Substitutions in a minibinder against a Triticinae chitinase

The target is a chitinase from Triticinae, possibly a single domain of it.

Target sequence: MILRNYNYGIVGKGIKQDLLNHPELLEQNATLAFEAAIWRWMTPMKRKQPSAHDAFVGNWKPTKKDTLSKRYPGFGATMNILYGDAICGKGSIDNMNGIISHYQHYLDLMGVGAQHSGDNLDCADQVPFNPSSKSPDS

Starting minibinder: DDDELSFLLEAARGLIPVREARKERRKSKSFDDDDDDEEIEELFEAFVKIIGKLYPNLITPKVRKNIKKVFKEL

Predicted complex (target, then binder):
């Protein structure tokens, strides 16, 4: 699984699998990998942090720190939660631009239309939610 | 209608991490094209099974067809 900020212990408990001792299960079992991804999407991974779902649908009220960090509801914040260390706060980069393009393409394929993409698509100016360099034990 | 729109928006966003994971698997030297096709079918069936339990009225034939188009591009 490319989601490198997975907490295998928390996710494993959530889907009732021993992912700490058997992280390879996510690479060998596509159904299990999909269940883990859904669970992570719907579940806040840290205290005081929204789930990716909550960050988009407006159930999340950004704090003063979030506002100063330019983290607002939208697709950009959801990707910041999942991949922020890699793609957020670095200006406009090709990796994130490609992700945004695929999101919009998927909306077109689903018959929704890219006009429903919403505001705040990019996280170019956002401070990462989960900077890995500040948490060497995460 | 609003439930369908909200569901499709969330599905599109939630499948982005799946695409990113598959992109990395394709870089693996042990990756096989036959395994990729089976994986896509497994993921699609898992999606329909899991999401159909959560939103039973939203997996209509039209919605299913449109979502399958996305899975073919994962």
């Amino acid at each position: 699984m490319i989601l490198r900020n997975y907490n295998y212990g928390i996710v494993g408990k959530g889907i009732k699998q021993d992912l700490l001792n058997h992280p390879e299960l996510l690479e060998q079992n596509a159904t299990l990998a999909f269940e883990a991804a859904i669970w992570r999407w719907m579940t806040p991974m840290k205290r005081k942090q929204p789930s990716a779902h909550d960050a988009f649908v407006g159930n999340w009220k950004p704090t003063k720190k979030d506002t100063l960090s330019k983290r607002y509801p939208g697709f950009g914040a959801t990707m910041n939660i999942l991949y922020g260390d890699a793609i957020c706060g670095k200006g406009s980069i090709d990796n994130m631009n490609g992700i945004i393009s695929h999101y919009q393409h998927y909306l077109d394929l689903m018959g929704v239309g890219a006009q429903h993409s919403g505001d705040n698509l990019d996280c170019a100016d956002q401070v990462p939610f989960n900077p890995s360099s500040k948490s060497p034990d995460s | 209608d609003d439930d369908e729109l909200s569901f499709l928006l969330e599905a599109a966003r939630g499948l982005i991490p799946v695409r990113e994971a598959r992109k990395e698997r394709r870089k693996s030297k042990s990756f096989d094209d036959d395994d990729d096709d089976e994986e896509i079918e497994e993921l699609f069936e898992a999606f329909v099974k899991i999401i159909g339990k959560l939103y039973p009225n939203l997996i209509t034939p039209k919605v299913r067809k449109n979502i399958k188009k996305v899975f073919k591009e994962l």

Every structure and binding outcome here comes from computation rather than experiment.

1. I16L/A46S/V48L is predicted to weaken binding sharply against the starting design, our first reference. In that design, binder Ile16 sits against target Phe75, Met79, His102, Tyr103 and Tyr106, Ala46 meets Thr31, and Val48 makes no consistent contact. The variant cannot be placed reliably, so we cannot say which substitution is responsible.

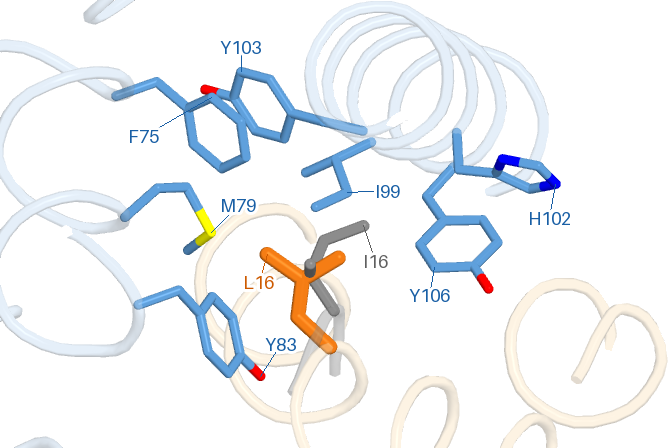
I16L overlaid on the reference pose, with the old side chain gray, the new one orange, and target residues including Phe75, Tyr103 and Tyr106 blue. Only one of the repeated predictions is pictured each time, with dashes for its possible hydrogen bonds; only those that persist from model to model count as bonds in the text.

2. Basically, L5I/E10D/R25K leaves predicted binding where it was, and the reference stays. In the binder's first helix, Ile5 only grazes target Val112 and loses His116, while Lys25 drops a marginal contact with Glu27. The shorter Asp10 still touches target His53 but gives up the glutamate's hydrogen bonds to it and Trp41, which suggests those bonds contribute little.

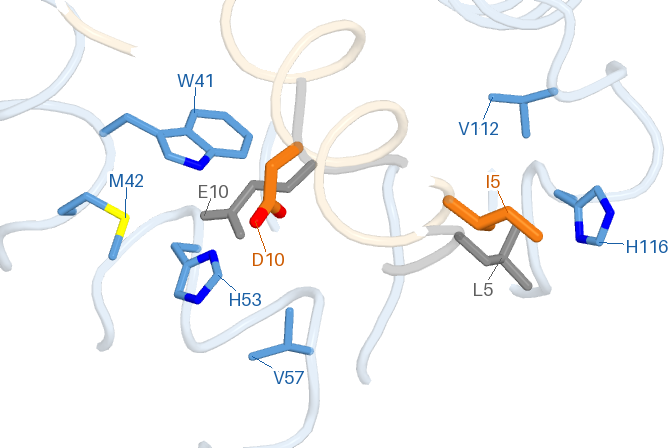
E10D and L5I near target Trp41, His53, Val112 and His116.

3. Swapping in L9I/A12R/A21R is expected to leave a much weaker binder. In the reference, Leu9 touches target Leu107 and His116, Ala12 lies against Tyr103, Leu107 and Met110, and Ala21 brushes Met1. No dependable pose emerges. A long, charged arginine in the hydrophobic space around binder position 12 is a plausible culprit, though it is not tested alone.

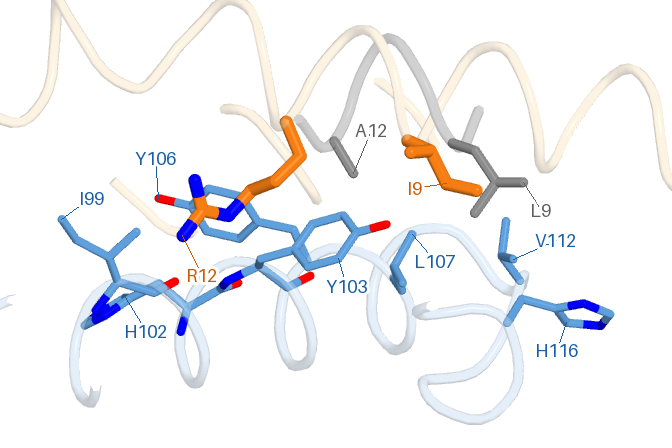
L9I and A12R overlaid on the reference pose, near target Tyr103, Leu107 and His116.

4. The A21I variant is predicted to bind less strongly. Binder Ile21 reaches target Ala33, where alanine only brushed Met1, but the neighbouring Glu20 loses target Ile99. In this background, the extra bulk may shift the helix more than the new contact repays.

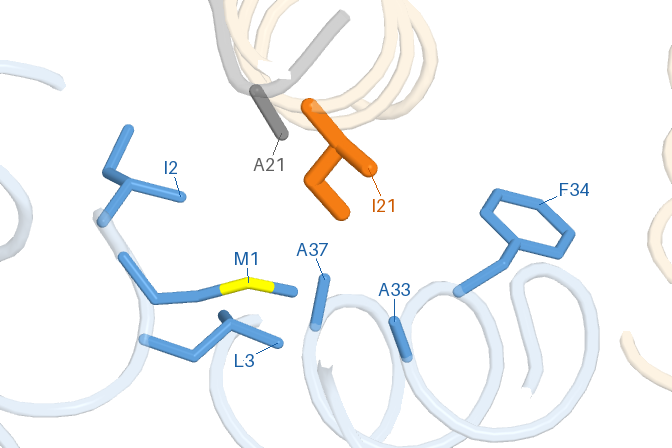
A21I near target Met1, Ala33 and Phe34.

5. Predicted binding after E10L/E20D deteriorates, and the model finds no convincing placement. Binder Leu10 cannot make the glutamate's hydrogen bonds to target Trp41 and His53, and Asp20 has less reach toward Tyr83 and Ile99. Since losing those bonds was tolerated in variant 2, they are unlikely to be the whole explanation.

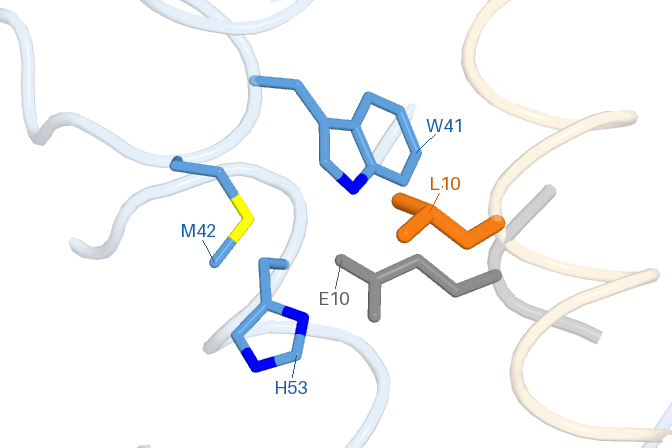
E10L overlaid on the reference pose, beside target Trp41 and His53.

6. With L8A/V70I, modelled binding weakens greatly, and the pose becomes uncertain. Binder Leu8 covers target Met110 and Val112, while Val70, on the third helix, meets Tyr106, Leu109 and Met110. Removing carbon on one side of Met110 and adding it on the other could spoil the fit in either place.

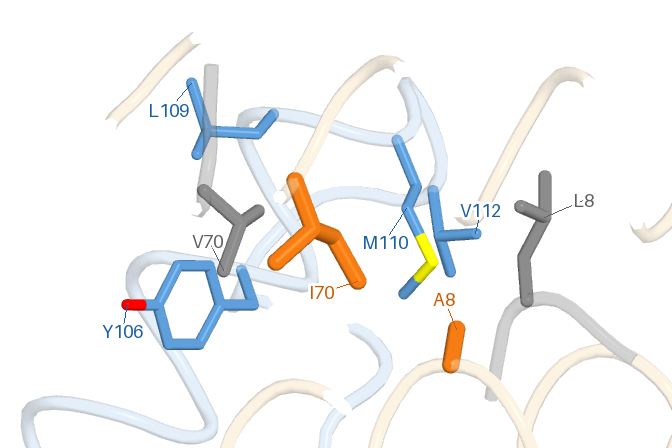
V70I and L8A around target Tyr106, Leu109, Met110 and Val112.

7. R13P/I16L/S28L improves predicted binding and becomes the reference. Binder Pro13 keeps the arginine's aromatic partners, target Trp41, Phe56, Phe75 and Tyr103, and a compact, uncharged ring plausibly suits them better. Leu16 retains Phe75, Tyr103 and Tyr106, and Leu28 reaches Glu27 where serine had no lasting contact. The credit cannot be divided, but I16L, also in variant 1, is evidently acceptable in this company.

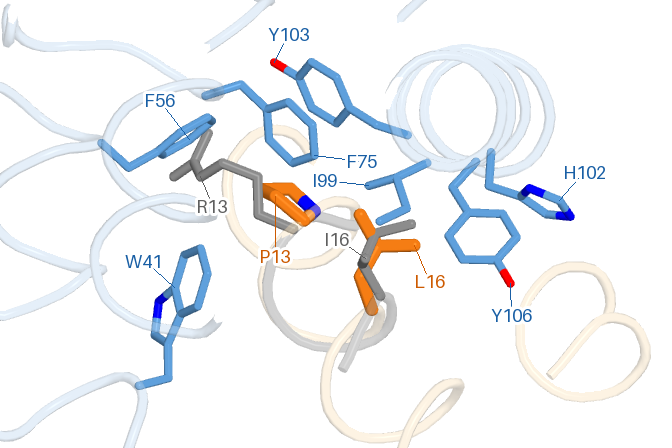
I16L and R13P among target Trp41, Phe56, Phe75, Tyr103 and Tyr106.

8. L5R/L9K pushes computed binding upward, and both substitutions are carried forward. Binder Arg5 keeps target Val112, while Lys9 trades Phe56 and Leu107 for Val112 and holds His116. Elsewhere, binder Leu15 gains target Met110, Arg25 hydrogen-bonds to the Leu26 backbone, and Glu10 loses His53. Long, charged side chains may suit this edge, offering carbon to the target's loop while their tips stay in water.

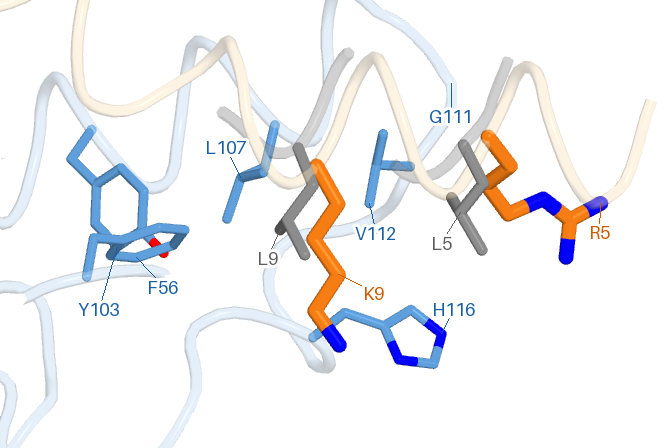
L9K and L5R near target Phe56, Leu107, Val112 and His116.

9. Swapping in V18A is predicted to leave a far weaker binder. Val18 spans target Phe34 and Ile38, whereas alanine reaches only Phe34. Binder Leu16 also loses target Ile99 and Tyr103, and Lys9 loses His116, so the valine appears to help seat the whole first helix.

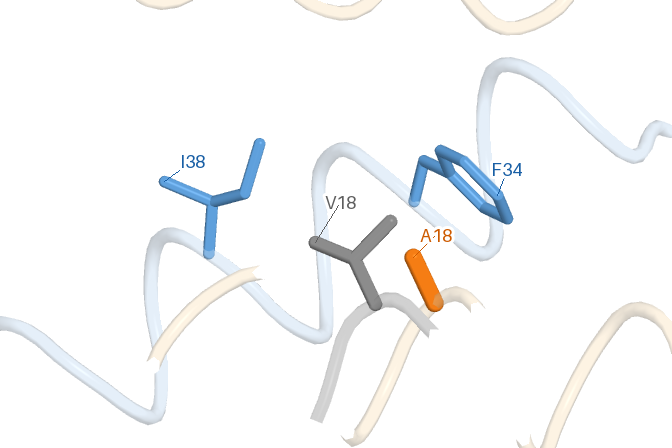
V18A beside target Phe34 and Ile38.

10. The L8Y/A21I variant is expected to bind much less strongly. In the reference, binder Leu8 now only skims target Met110 and Val112, and Ala21 rests on Phe34. Both substitutions add bulk, and no trustworthy complex results. A21I was already unfavorable alone, so the tyrosine's share is unclear.

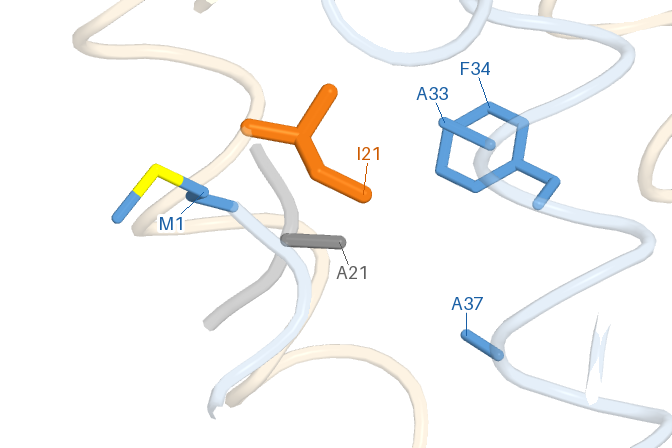
A21I near target Ala33, Phe34 and Ala37.

11. Predicted binding after A21I/R25F deteriorates severely. Binder Arg25 touches target Ala30 and hydrogen-bonds to the backbone of Leu26 and Glu27, which a phenylalanine side chain cannot do. Ile21 again adds bulk by target Phe34. With no credible pose, we cannot see what, if anything, replaces those bonds.

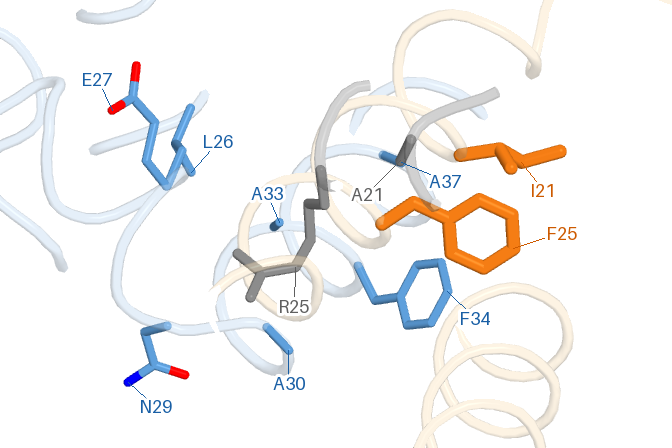
R25F and A21I overlaid on the reference pose, near target Leu26, Glu27, Ala30 and Phe34.

12. With P17I/A21I/R25F, predicted binding improves, giving a new reference. Binder Ile17 meets target Phe34 and Ala37, where proline met Trp41 and Leu82. Ile21 covers Ala30, Ala33 and Phe34, and Phe25 lies along Leu26 through Ala30 and against Ala33. Only P17I separates this from variant 11, so it makes the difference in this background. Perhaps removing the proline lets the helix settle so that the larger side chains can cover the target's small alanines.

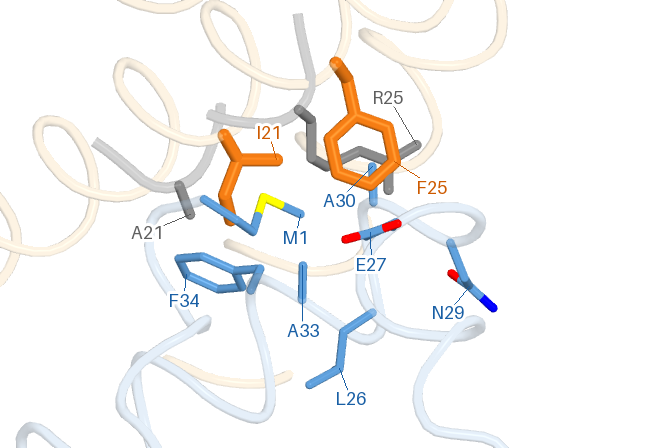
R25F and A21I with target Leu26, Glu27, Ala30, Ala33 and Phe34.

13. I50L/N66D/E73R weakens predicted binding substantially. Leu50, on the binder's second helix, keeps target Phe34, Glu35 and Ile38. On the third helix, Asp66 loses target Met110, and Arg73 keeps Leu109 but loses the glutamate's hydrogen bond to His105. The visible losses point to the third helix, although the shape change at position 50 may also matter.

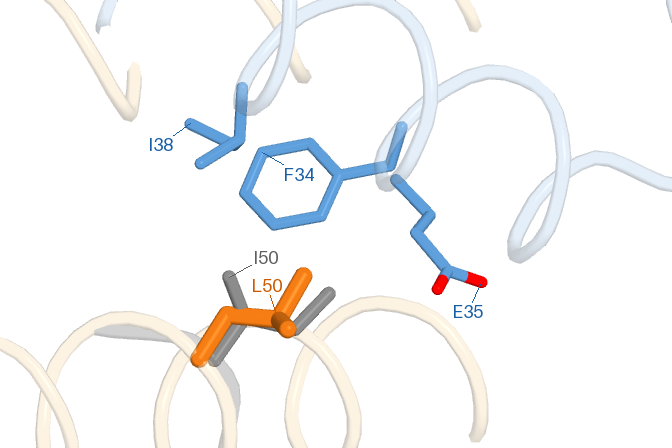
I50L against target Phe34, Glu35 and Ile38.

14. R19L pushes computed binding steeply downward. Binder Arg19 hydrogen-bonds to target His102 and leans on Tyr106. Leucine has neither the reach nor the polar tip, and the complex is no longer modelled with confidence, suggesting that this arginine helps fix the binder's position.

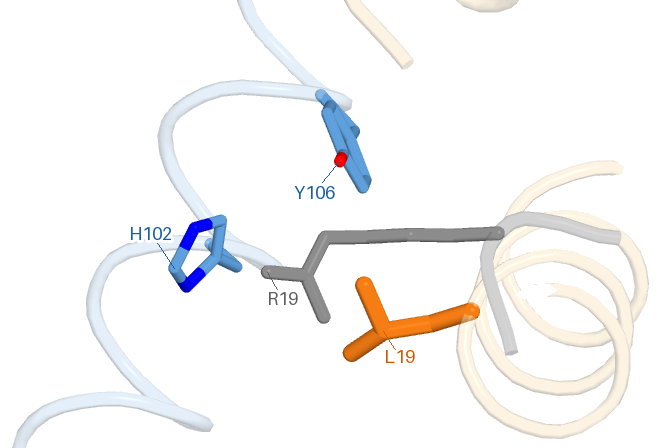
R19L beside target His102 and Tyr106.

15. Swapping in I21N/I50R is expected to leave a much weaker binder. Asn21 abandons target Ala30, Ala33 and Phe34 for Met1, and Arg50 keeps only Ile38, losing Phe34 and Glu35. Binder Ile17 also leaves Phe34. Polar side chains seem poorly suited to covering this aromatic ring, though the two effects cannot be separated.

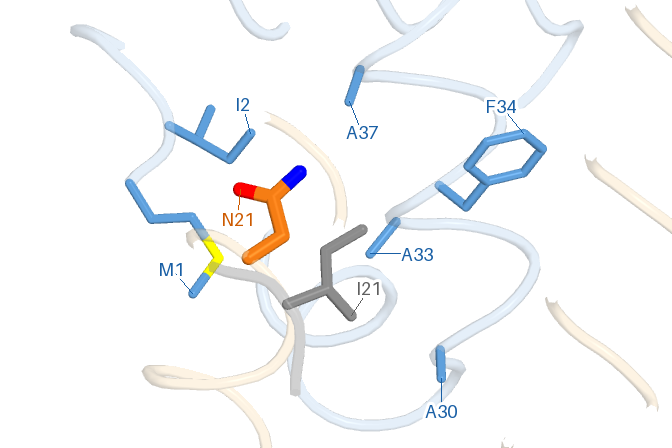
I21N near target Met1, Ala30, Ala33 and Phe34.

16. The G14P variant is predicted to bind more strongly, and it becomes the reference. Binder Gly14 only grazed target Phe34 and Ile38, whereas proline sits properly against Ile38. Next door, Pro13 regains target Phe75 and Tyr103, and Ala12 regains Leu107. The ring likely fills a small gap while restraining a flexible stretch of backbone.

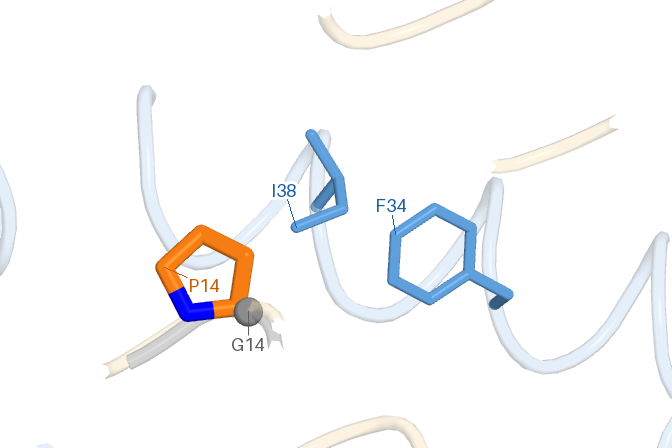
G14P beside target Phe34 and Ile38.

17. Predicted binding after F47P deteriorates markedly. Binder Pro47 still touches target Phe34, but Pro14 loses Ile38, Leu16 loses Tyr103 and Ile17 loses Phe34. A proline within the second helix removes both a large aromatic surface and a backbone hydrogen-bond donor, probably disturbing the support behind the first helix.

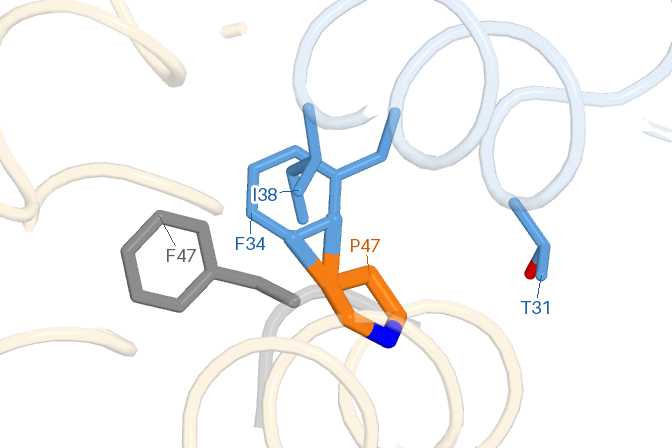
F47P near target Thr31, Phe34 and Ile38.

18. With L8W/K9H, modelled binding weakens greatly. Binder Trp8 keeps target Met110 and Val112, but Val70 loses Met110, perhaps through crowding. His9 retains target Phe56 while losing Leu107 and the hydrogen bond that lysine by now makes to the His116 backbone. New contacts from binder Arg19 to target Tyr106 and from Asn66 to the Met110 backbone apparently do not compensate.

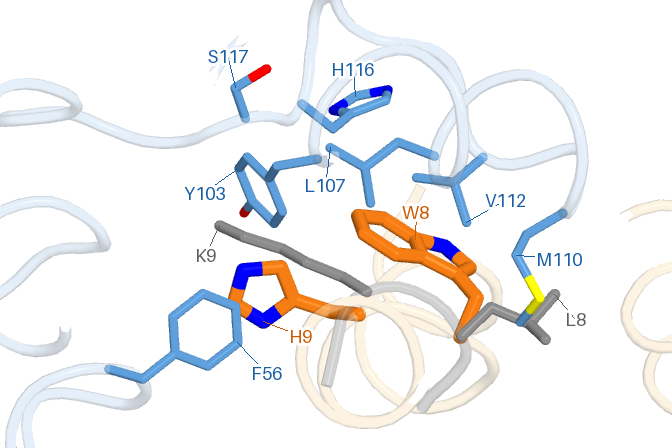
K9H and L8W near target Phe56, Leu107, Met110, Val112 and His116.

The best design is variant 16, which carries L5R/L9K/R13P/G14P/I16L/P17I/A21I/R25F/S28L. Its interface is confidently modelled, and it is predicted to bind far better than the start.

Final sequence: DDDERSFLKEAAPPLLIVREIRKEFRKLKSFDDDDDDEEIEELFEAFVKIIGKLYPNLITPKVRKNIKKVFKEL

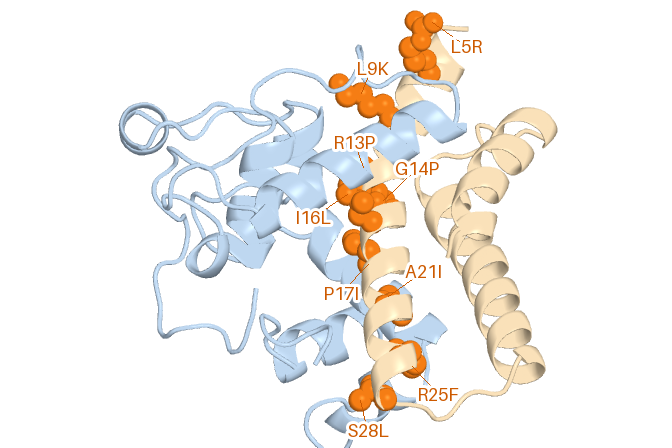
The final complex, with the target pale blue, the binder pale orange and side chains that differ from the start as orange spheres.

The predictions favor a binder whose first helix covers two hydrophobic regions of this target. Around target Trp41, Phe56, Phe75, Tyr103 and Tyr106, they favor compact nonpolar side chains: binder Ala12, Pro13 and Leu16. Along the target helix bearing Ala30, Ala33, Phe34 and Ile38, they favor Pro14, Ile17, Val18, Ile21 and Phe25, backed by Phe47 and Ile50 from the second helix. Ile21 and Phe25 are favored only together with Ile17.

At the edges, the models prefer binder Arg19 hydrogen-bonded to target His102, and the long, charged Arg5 and Lys9 near Val112 and His116. On less direct evidence, they favor keeping binder Glu73 at target His105, and Leu8 and Val70 around Met110.

The clearest things to avoid are shrinking binder Val18, replacing Arg19 with leucine and putting proline at position 47. Arginine at binder position 12 or 50, asparagine at 21, and alanine or an aromatic residue at 8 also accompany large predicted losses, though only in combination with other substitutions.